# Reading a nanobody interface with a cold shock domain

The starting design is a nanobody (VHH) that the model cannot place with confidence on its target, a cold shock domain-containing protein from Terriglobia. Every structure and outcome here is computed, and nothing is measured in a lab.

Target sequence: MPAGEQGGSVVTYFEAKGFGFLRPDDGGRDIFFHVSRLTEGLATELRPGTRVLYELGMDRTGKMAASSVRIAPAE

Starting nanobody: QLQLVESGGGLVQAGGSLRLSCTASGSADLMGWFRQGPGKEREFVAVISQDSSIIYYVDSVKGRFTISRDNAKNTLYLQMNSLKSEDTAVYYCAAIRFTEDRFPFYWGKGTRVTVSS

Computed backbone of the complex, before any changes:
Amino acid sequence: MPAGEQGGSVVTYFEAKGFGFLRPDDGGRDIFFHVSRLTEGLATELRPGTRVLYELGMDRTGKMAASSVRIAPAE
Amino acid sequence: QLQLVESGGGLVQAGGSLRLSCTASGSADLMGWFRQGPGKEREFVAVISQDSSIIYYVDSVKGRFTISRDNAKNTLYLQMNSLKSEDTAVYYCAAIRFTEDRFPFYWGKGTRVTVSS
Repeated sequence: MPAGEQGGSVVTYFEAKGFGFLRPDDGGRDIFFHVSRLTEGLATELRPGTRVLYELGMDRTGKMAASSVRIAPAE
Repeated sequence: QLQLVESGGGLVQAGGSLRLSCTASGSADLMGWFRQGPGKEREFVAVISQDSSIIYYVDSVKGRFTISRDNAKNTLYLQMNSLKSEDTAVYYCAAIRFTEDRFPFYWGKGTRVTVSS
């Protein structure tokens, strides 16, 4: 995995509004993401349980939002 | 620029209730509550969309906390029932405007909630 990326899974995705929450694999707090930050994969794949790779934000959101998210590749 | 002002924090015994309010200077697509406990990072608590059609809570507060909003007053509420010592934190109102290029989070200054045993 690229440096800085972390593993997680989608908790919920609100398609009509374009945002959702993911849960870190390490058991941390739920992380907000917006679909505009989806760098790989299709938004239609964003369902509860979908495996993702993400980076935490370094902007005004701090470490409260994903700065990028991508659908984890199949093994 | 969107300004957010929280109120309603205080000292309460475990099992008690508090209602937090947040008055915003304008509208936002998503508003919510975050909290930061002693020695911890700021964490998500609850979020509500502008039309209240989407409401989402972190698991640890489901069934105890209720988020709501009054758009005529640009005011967000958090009703906190069955409070536990672990709910002790500074609670922050937050807002996002999805139509802005950068999707910035706007934050209030926070209101302190202390739950005593």

Numbering runs sequentially along each chain and follows no antibody scheme. Each candidate makes one edit to the parent sequence, the best design so far, and only an advantageous edit is carried forward.

## The CDR2 region and the CDR3 aromatics

What happens with Y56V, which puts valine in place of a tyrosine at the edge of CDR2, the second binding loop?

Prediction: The edit is damaging. Neither version has a reliable pose, so no particular lost contact can be blamed.

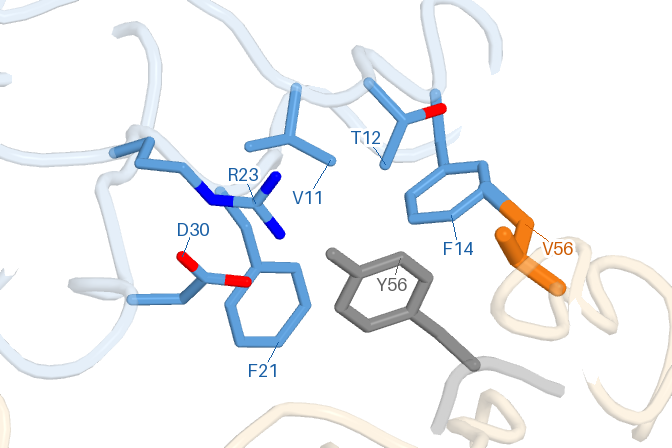
Y56V is shown with the old side chain gray, the new one orange and target residues, including F14, F21 and D30, blue. Each close-up shows one of several predicted models, with close polar atoms joined by dashes; the text counts only contacts that most of the models share.

Does I54L, which moves a side-chain branch in CDR2, make a difference?

Prediction: It is tolerated. Leucine settles against target F14 and K17, but this clearer placement brings no advantage, and isoleucine stays.

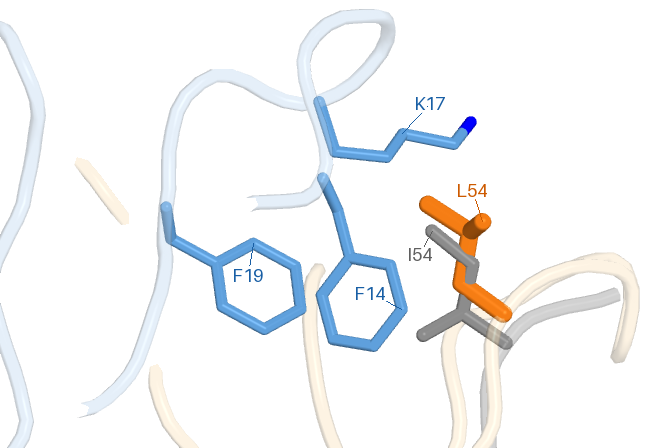
I54L appears with target F14, K17 and F19.

How does F98G, which strips a side chain from the third binding loop, CDR3, fare?

Prediction: By the model, this candidate is less likely to bind. Glycine may loosen the loop, though both poses are too uncertain to tell.

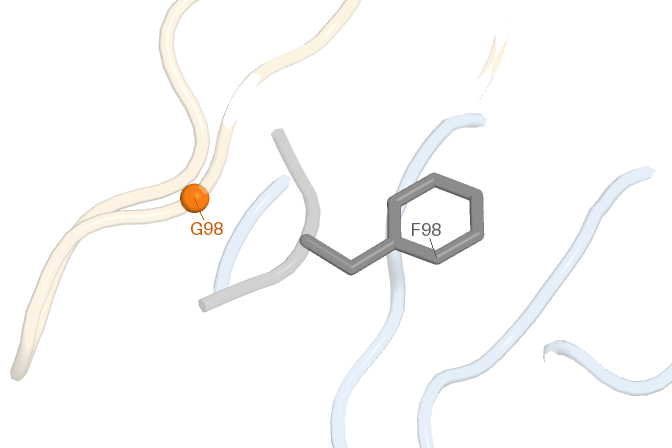
F98G is shown with the old binder laid onto the new pose and no target residue close enough to draw.

What if D51Y replaces a small acid in CDR2 with an aromatic ring?

Prediction: The swap is damaging. The nanobody still has no dependable placement, so contacts offer no explanation.

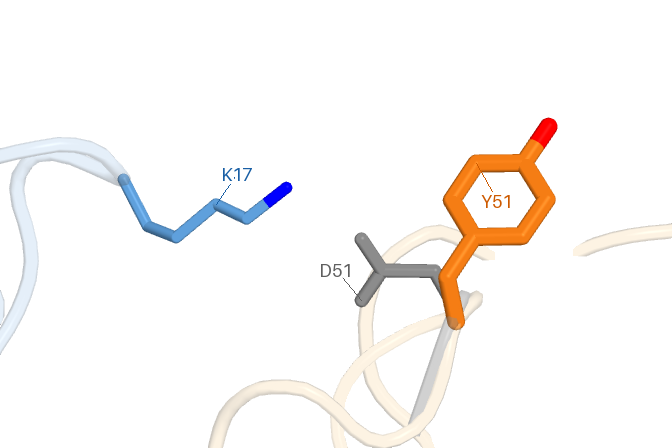
D51Y appears with target K17.

What comes of F103M, which trades a CDR3 ring for flexible methionine?

Prediction: The edit is tolerated, though not kept. Methionine rests on target H34 where the parent sequence has no settled pose, suggesting that another hydrophobic side chain can serve here.

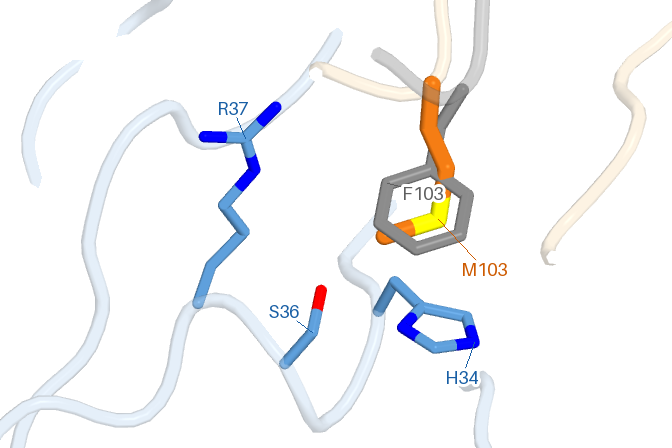
F103M appears with target H34, S36 and R37.

How about F98V, a compact, branched residue in CDR3?

Prediction: Valine is damaging, as glycine is. With the pose unresolved before and after, the cause remains open.

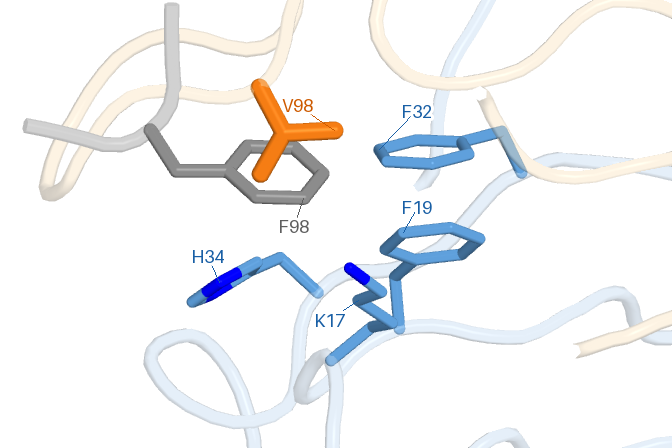
F98V appears with target K17, F19, F32 and H34.

What does I54W do by bringing the largest side chain into CDR2?

Prediction: Modelled binding becomes less likely. Tryptophan may be too bulky, but there is no trustworthy pose to check this against.

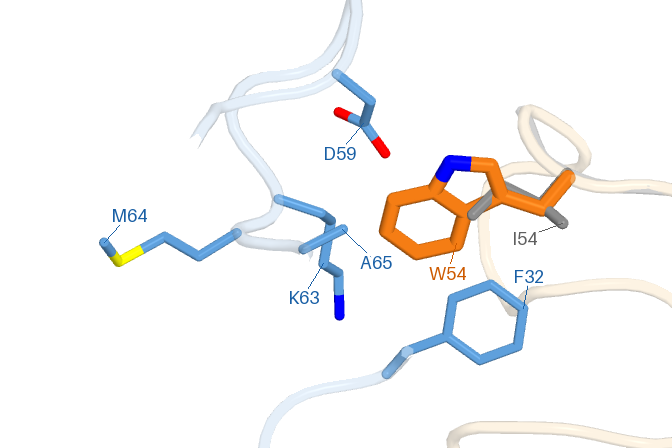
I54W appears with target F32, M64 and A65, the old binder laid onto the new pose.

How does the edge of CDR2 respond to the positive charge of Y56R?

Prediction: The edit is damaging, and the placement stays uncertain. Since valine also loses here, the tyrosine's ring or hydroxyl probably matters.

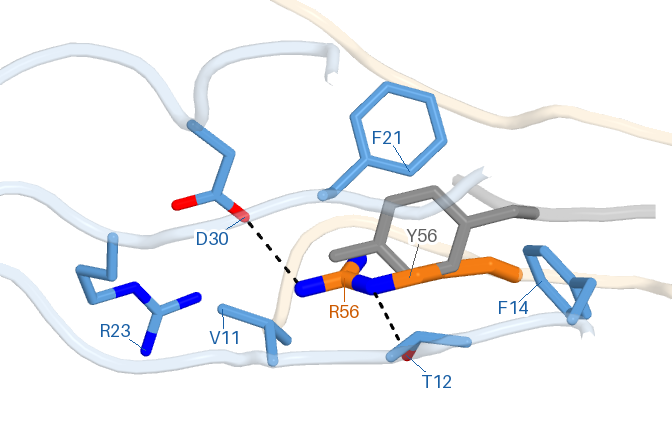
Y56R appears with target F14, F21, R23 and D30.

What follows from D51P, which removes a charge and constrains the CDR2 backbone?

Prediction: Proline is tolerated, with no clear pose emerging. The acid seems dispensable, although the tyrosine result shows that the replacement matters. The starting design remains the parent sequence.

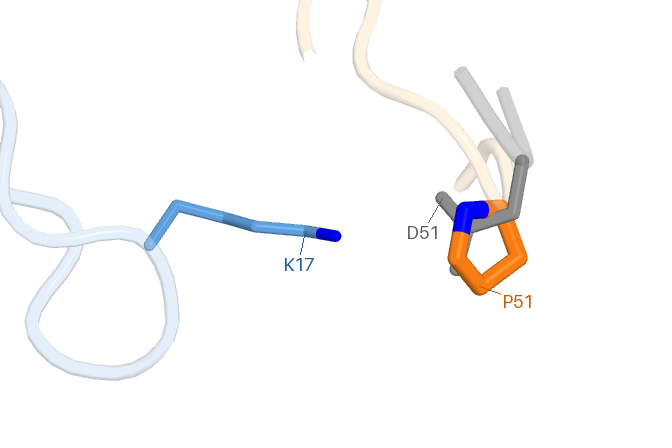
D51P appears with target K17.

## CDR3 and neighbouring CDR1

What is the effect of R102Q, which makes a positive CDR3 residue neutral and polar?

Prediction: The edit is advantageous and enters the parent sequence. The nanobody now takes a defined pose, with glutamine just grazing target R37. Removing repulsion between two arginines is a plausible reason.

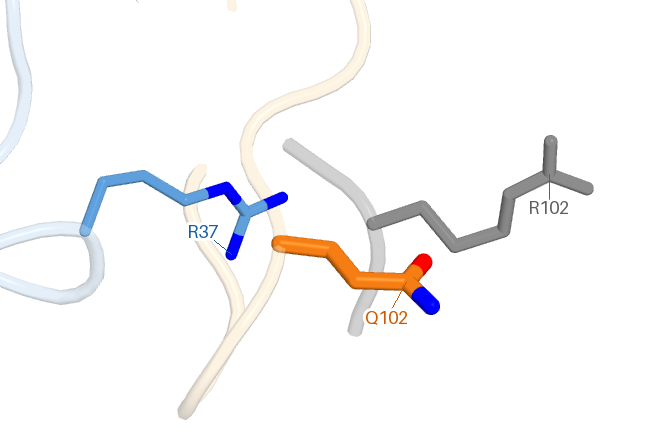
R102Q appears with target R37.

And P104R, which exchanges a CDR3 proline for arginine?

Prediction: This candidate is more likely to bind, by the model, and becomes the parent sequence. Neither residue holds a consistent target contact. Elsewhere, binder F103 gains packing on target A65, while binder D51 loses its salt bridge to target K17 and binder D101 its backbone hydrogen bond to target R37. The benefit is probably indirect, perhaps from a loop that can reshape without proline.

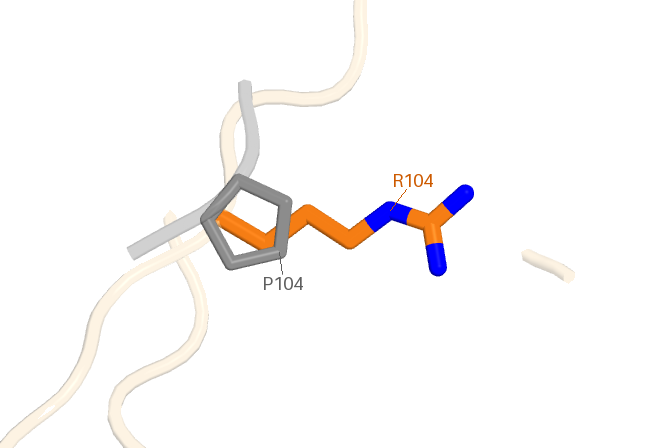
P104R is shown with no target residue near enough to draw.

What happens when L30N puts a polar residue of similar size into CDR1?

Prediction: The edit is severely damaging. Leucine lies against target F19 and F32, whereas with asparagine the model loses confidence in the pose. An amide is likely a poor partner for these nonpolar rings.

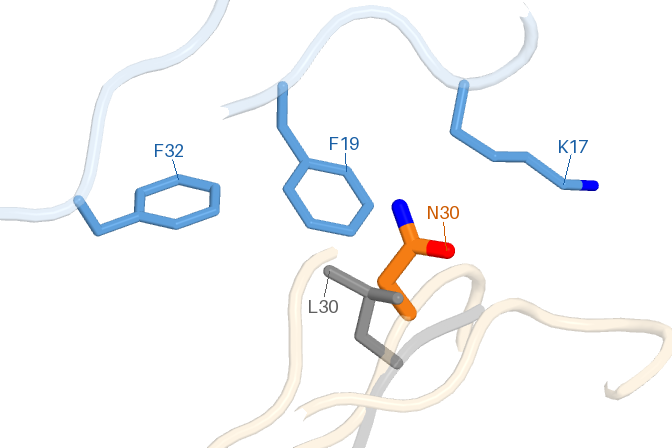
L30N appears with target K17, F19 and F32.

Does the hydroxyl that F105Y adds late in CDR3 matter?

Prediction: The model finds binding far less likely. Phenylalanine nestles against target F32 and A65, and tyrosine leaves no reliable pose. This nonpolar spot may offer the hydroxyl neither room nor a hydrogen-bond partner.

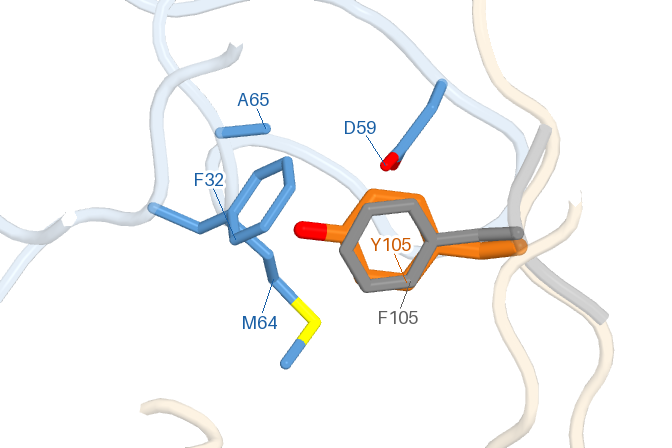
F105Y appears with target F32, M64 and A65.

How does F98L, from aromatic to aliphatic in CDR3, turn out?

Prediction: Leucine is advantageous and is carried forward. Phenylalanine presses on target F19, F32 and H34, while leucine only brushes these and target K17. Meanwhile, binder T99 gains a backbone hydrogen bond to target H34. Leucine may let the backbone approach more closely. Smaller size alone cannot be the reason, since glycine and valine are damaging in the starting design.

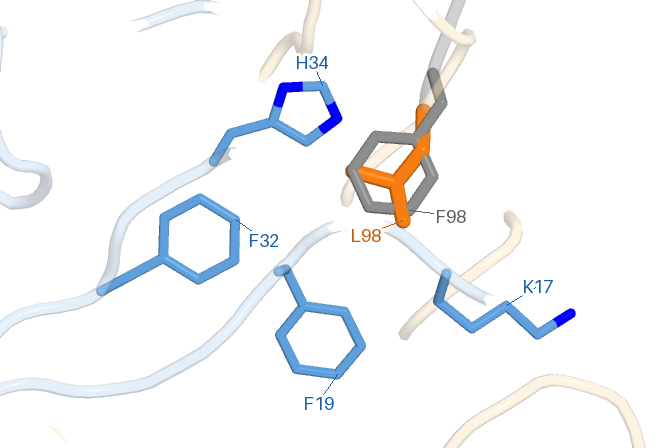
F98L appears with target K17, F19, F32 and H34.

## CDR2 and CDR3 along the target's sheet

What does I54Y, with its ring and hydroxyl, bring to CDR2?

Prediction: It is strongly damaging. Isoleucine sits against target F14, K17 and F19. Tyrosine keeps both ring contacts, gives up the lysine and hydrogen-bonds to target T12, while binder L98 now leans on target K17. These contacts do not explain so large a loss, and they show that a new hydrogen bond guarantees nothing.

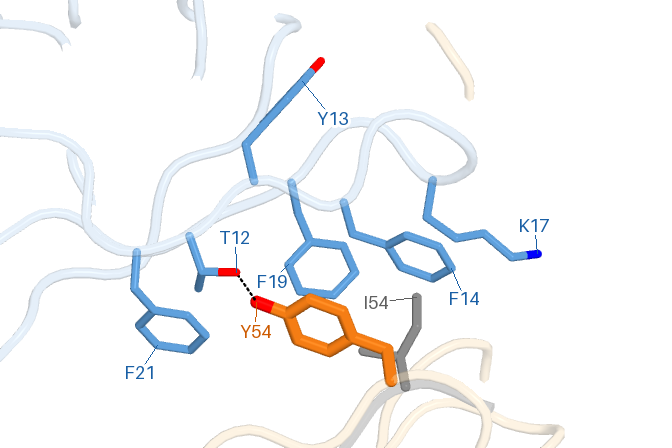
I54Y appears with target T12, F14, K17 and F19.

What if E100S shortens and neutralises an acid in the middle of CDR3?

Prediction: This candidate is much less likely to bind, by the model. Glutamate only skims target H34 and S36, yet the pose becomes uncertain with serine. Such light contacts cannot account for that, though the charge may complement target R37 or support the loop.

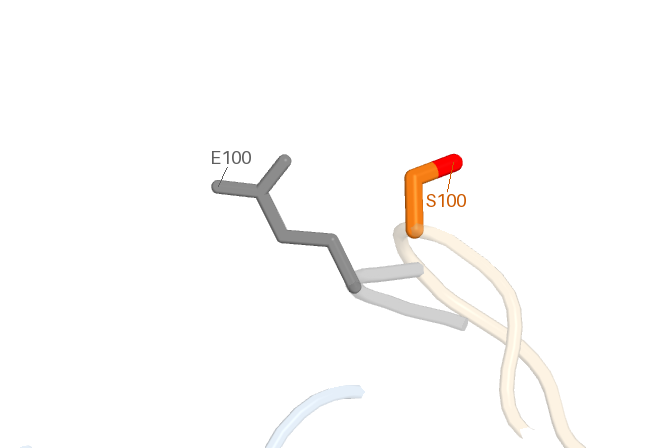
E100S is shown with no target residue within drawing range.

How does I96V, which trims one carbon from the base of CDR3, compare?

Prediction: The trim is tolerated but not adopted. Packing on target F32 fades to a light touch, so this position appears to allow some slack.

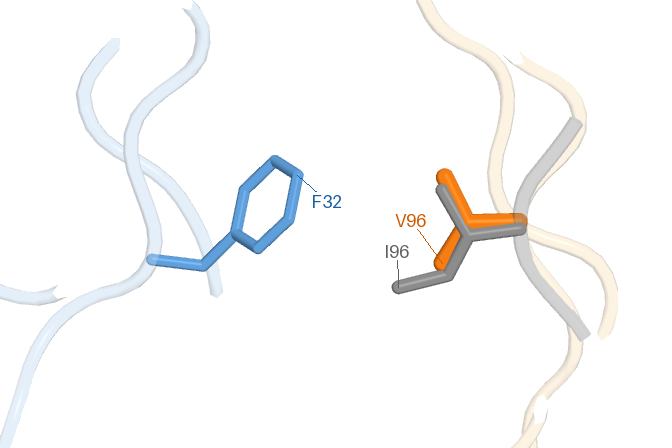
I96V appears with target F32.

What does I54L do in CDR2 of the present parent sequence?

Prediction: Here it is heavily damaging. Isoleucine's fit against target F14, K17 and F19 gives way to an unreliable pose. The same edit is tolerated in the starting design, perhaps because exact shape matters only once there is a settled interface to disturb.

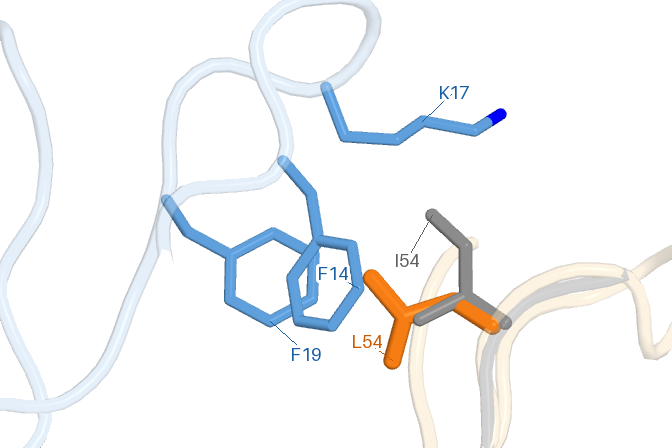
I54L appears with target F14, K17 and F19, the variant laid onto the earlier design's pose.

Where does F105V, which swaps a CDR3 ring for a small hydrophobic group, lead?

Prediction: The edit is damaging, so phenylalanine stays. The side chain's contact shifts from target F32 to target M64. Binder R42 loses its own packing on that methionine, and binder E41 meets target K63. Valine may be too short to reach target F32, letting the nanobody shift.

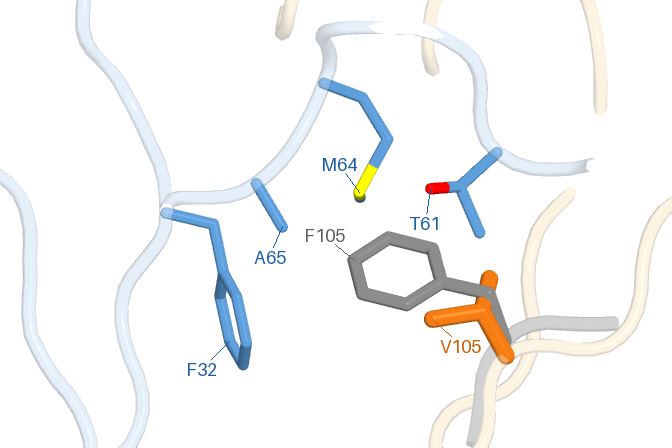
F105V appears with target F32, T61, M64 and A65.

## The whole interface

The best design combines R102Q, P104R and F98L. By the model, it is far more likely to bind than the starting design, and its interface is predicted with moderate confidence.

Final nanobody: QLQLVESGGGLVQAGGSLRLSCTASGSADLMGWFRQGPGKEREFVAVISQDSSIIYYVDSVKGRFTISRDNAKNTLYLQMNSLKSEDTAVYYCAAIRLTEDQFRFYWGKGTRVTVSS

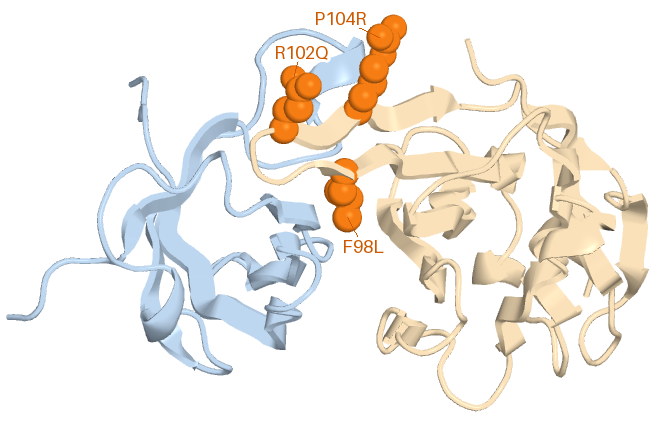
The final complex shows the target in pale blue and the binder in pale orange, with side chains that differ from the start as orange spheres.

The target offers an aromatic face on its strands, made of F14, F19, F21, F32 and H34, and the predictions favor covering it with closely fitted hydrophobic side chains. These are binder L30 on target F19, binder I54 on target F14 and F19, and binder F105 on target F32. Binder Y56 lays its ring against target V11, T12, F14 and F21 and hydrogen-bonds to target D30. The nanobody's framework adds contacts that no candidate tests, including F44 and V47 on target F21 and a salt bridge from binder D59 to target R23.

In CDR3, the predictions favor leucine at 98, beside the backbone hydrogen bond from binder T99 to target H34. They also favor glutamate at 100, neutral glutamine at 102 near target R37, and arginine over proline at 104. Binder positions 96 and 103 each accept another hydrophobic residue in the one setting tried.

The modelled results argue against a polar residue at binder position 30, large rings at 54, and losing the tyrosine at 56 or the acid at 100. They likewise disfavor tyrosine at 51, glycine or valine at 98, and tyrosine or valine at 105. Once the pose is established, even leucine for isoleucine at 54 is predicted to be costly.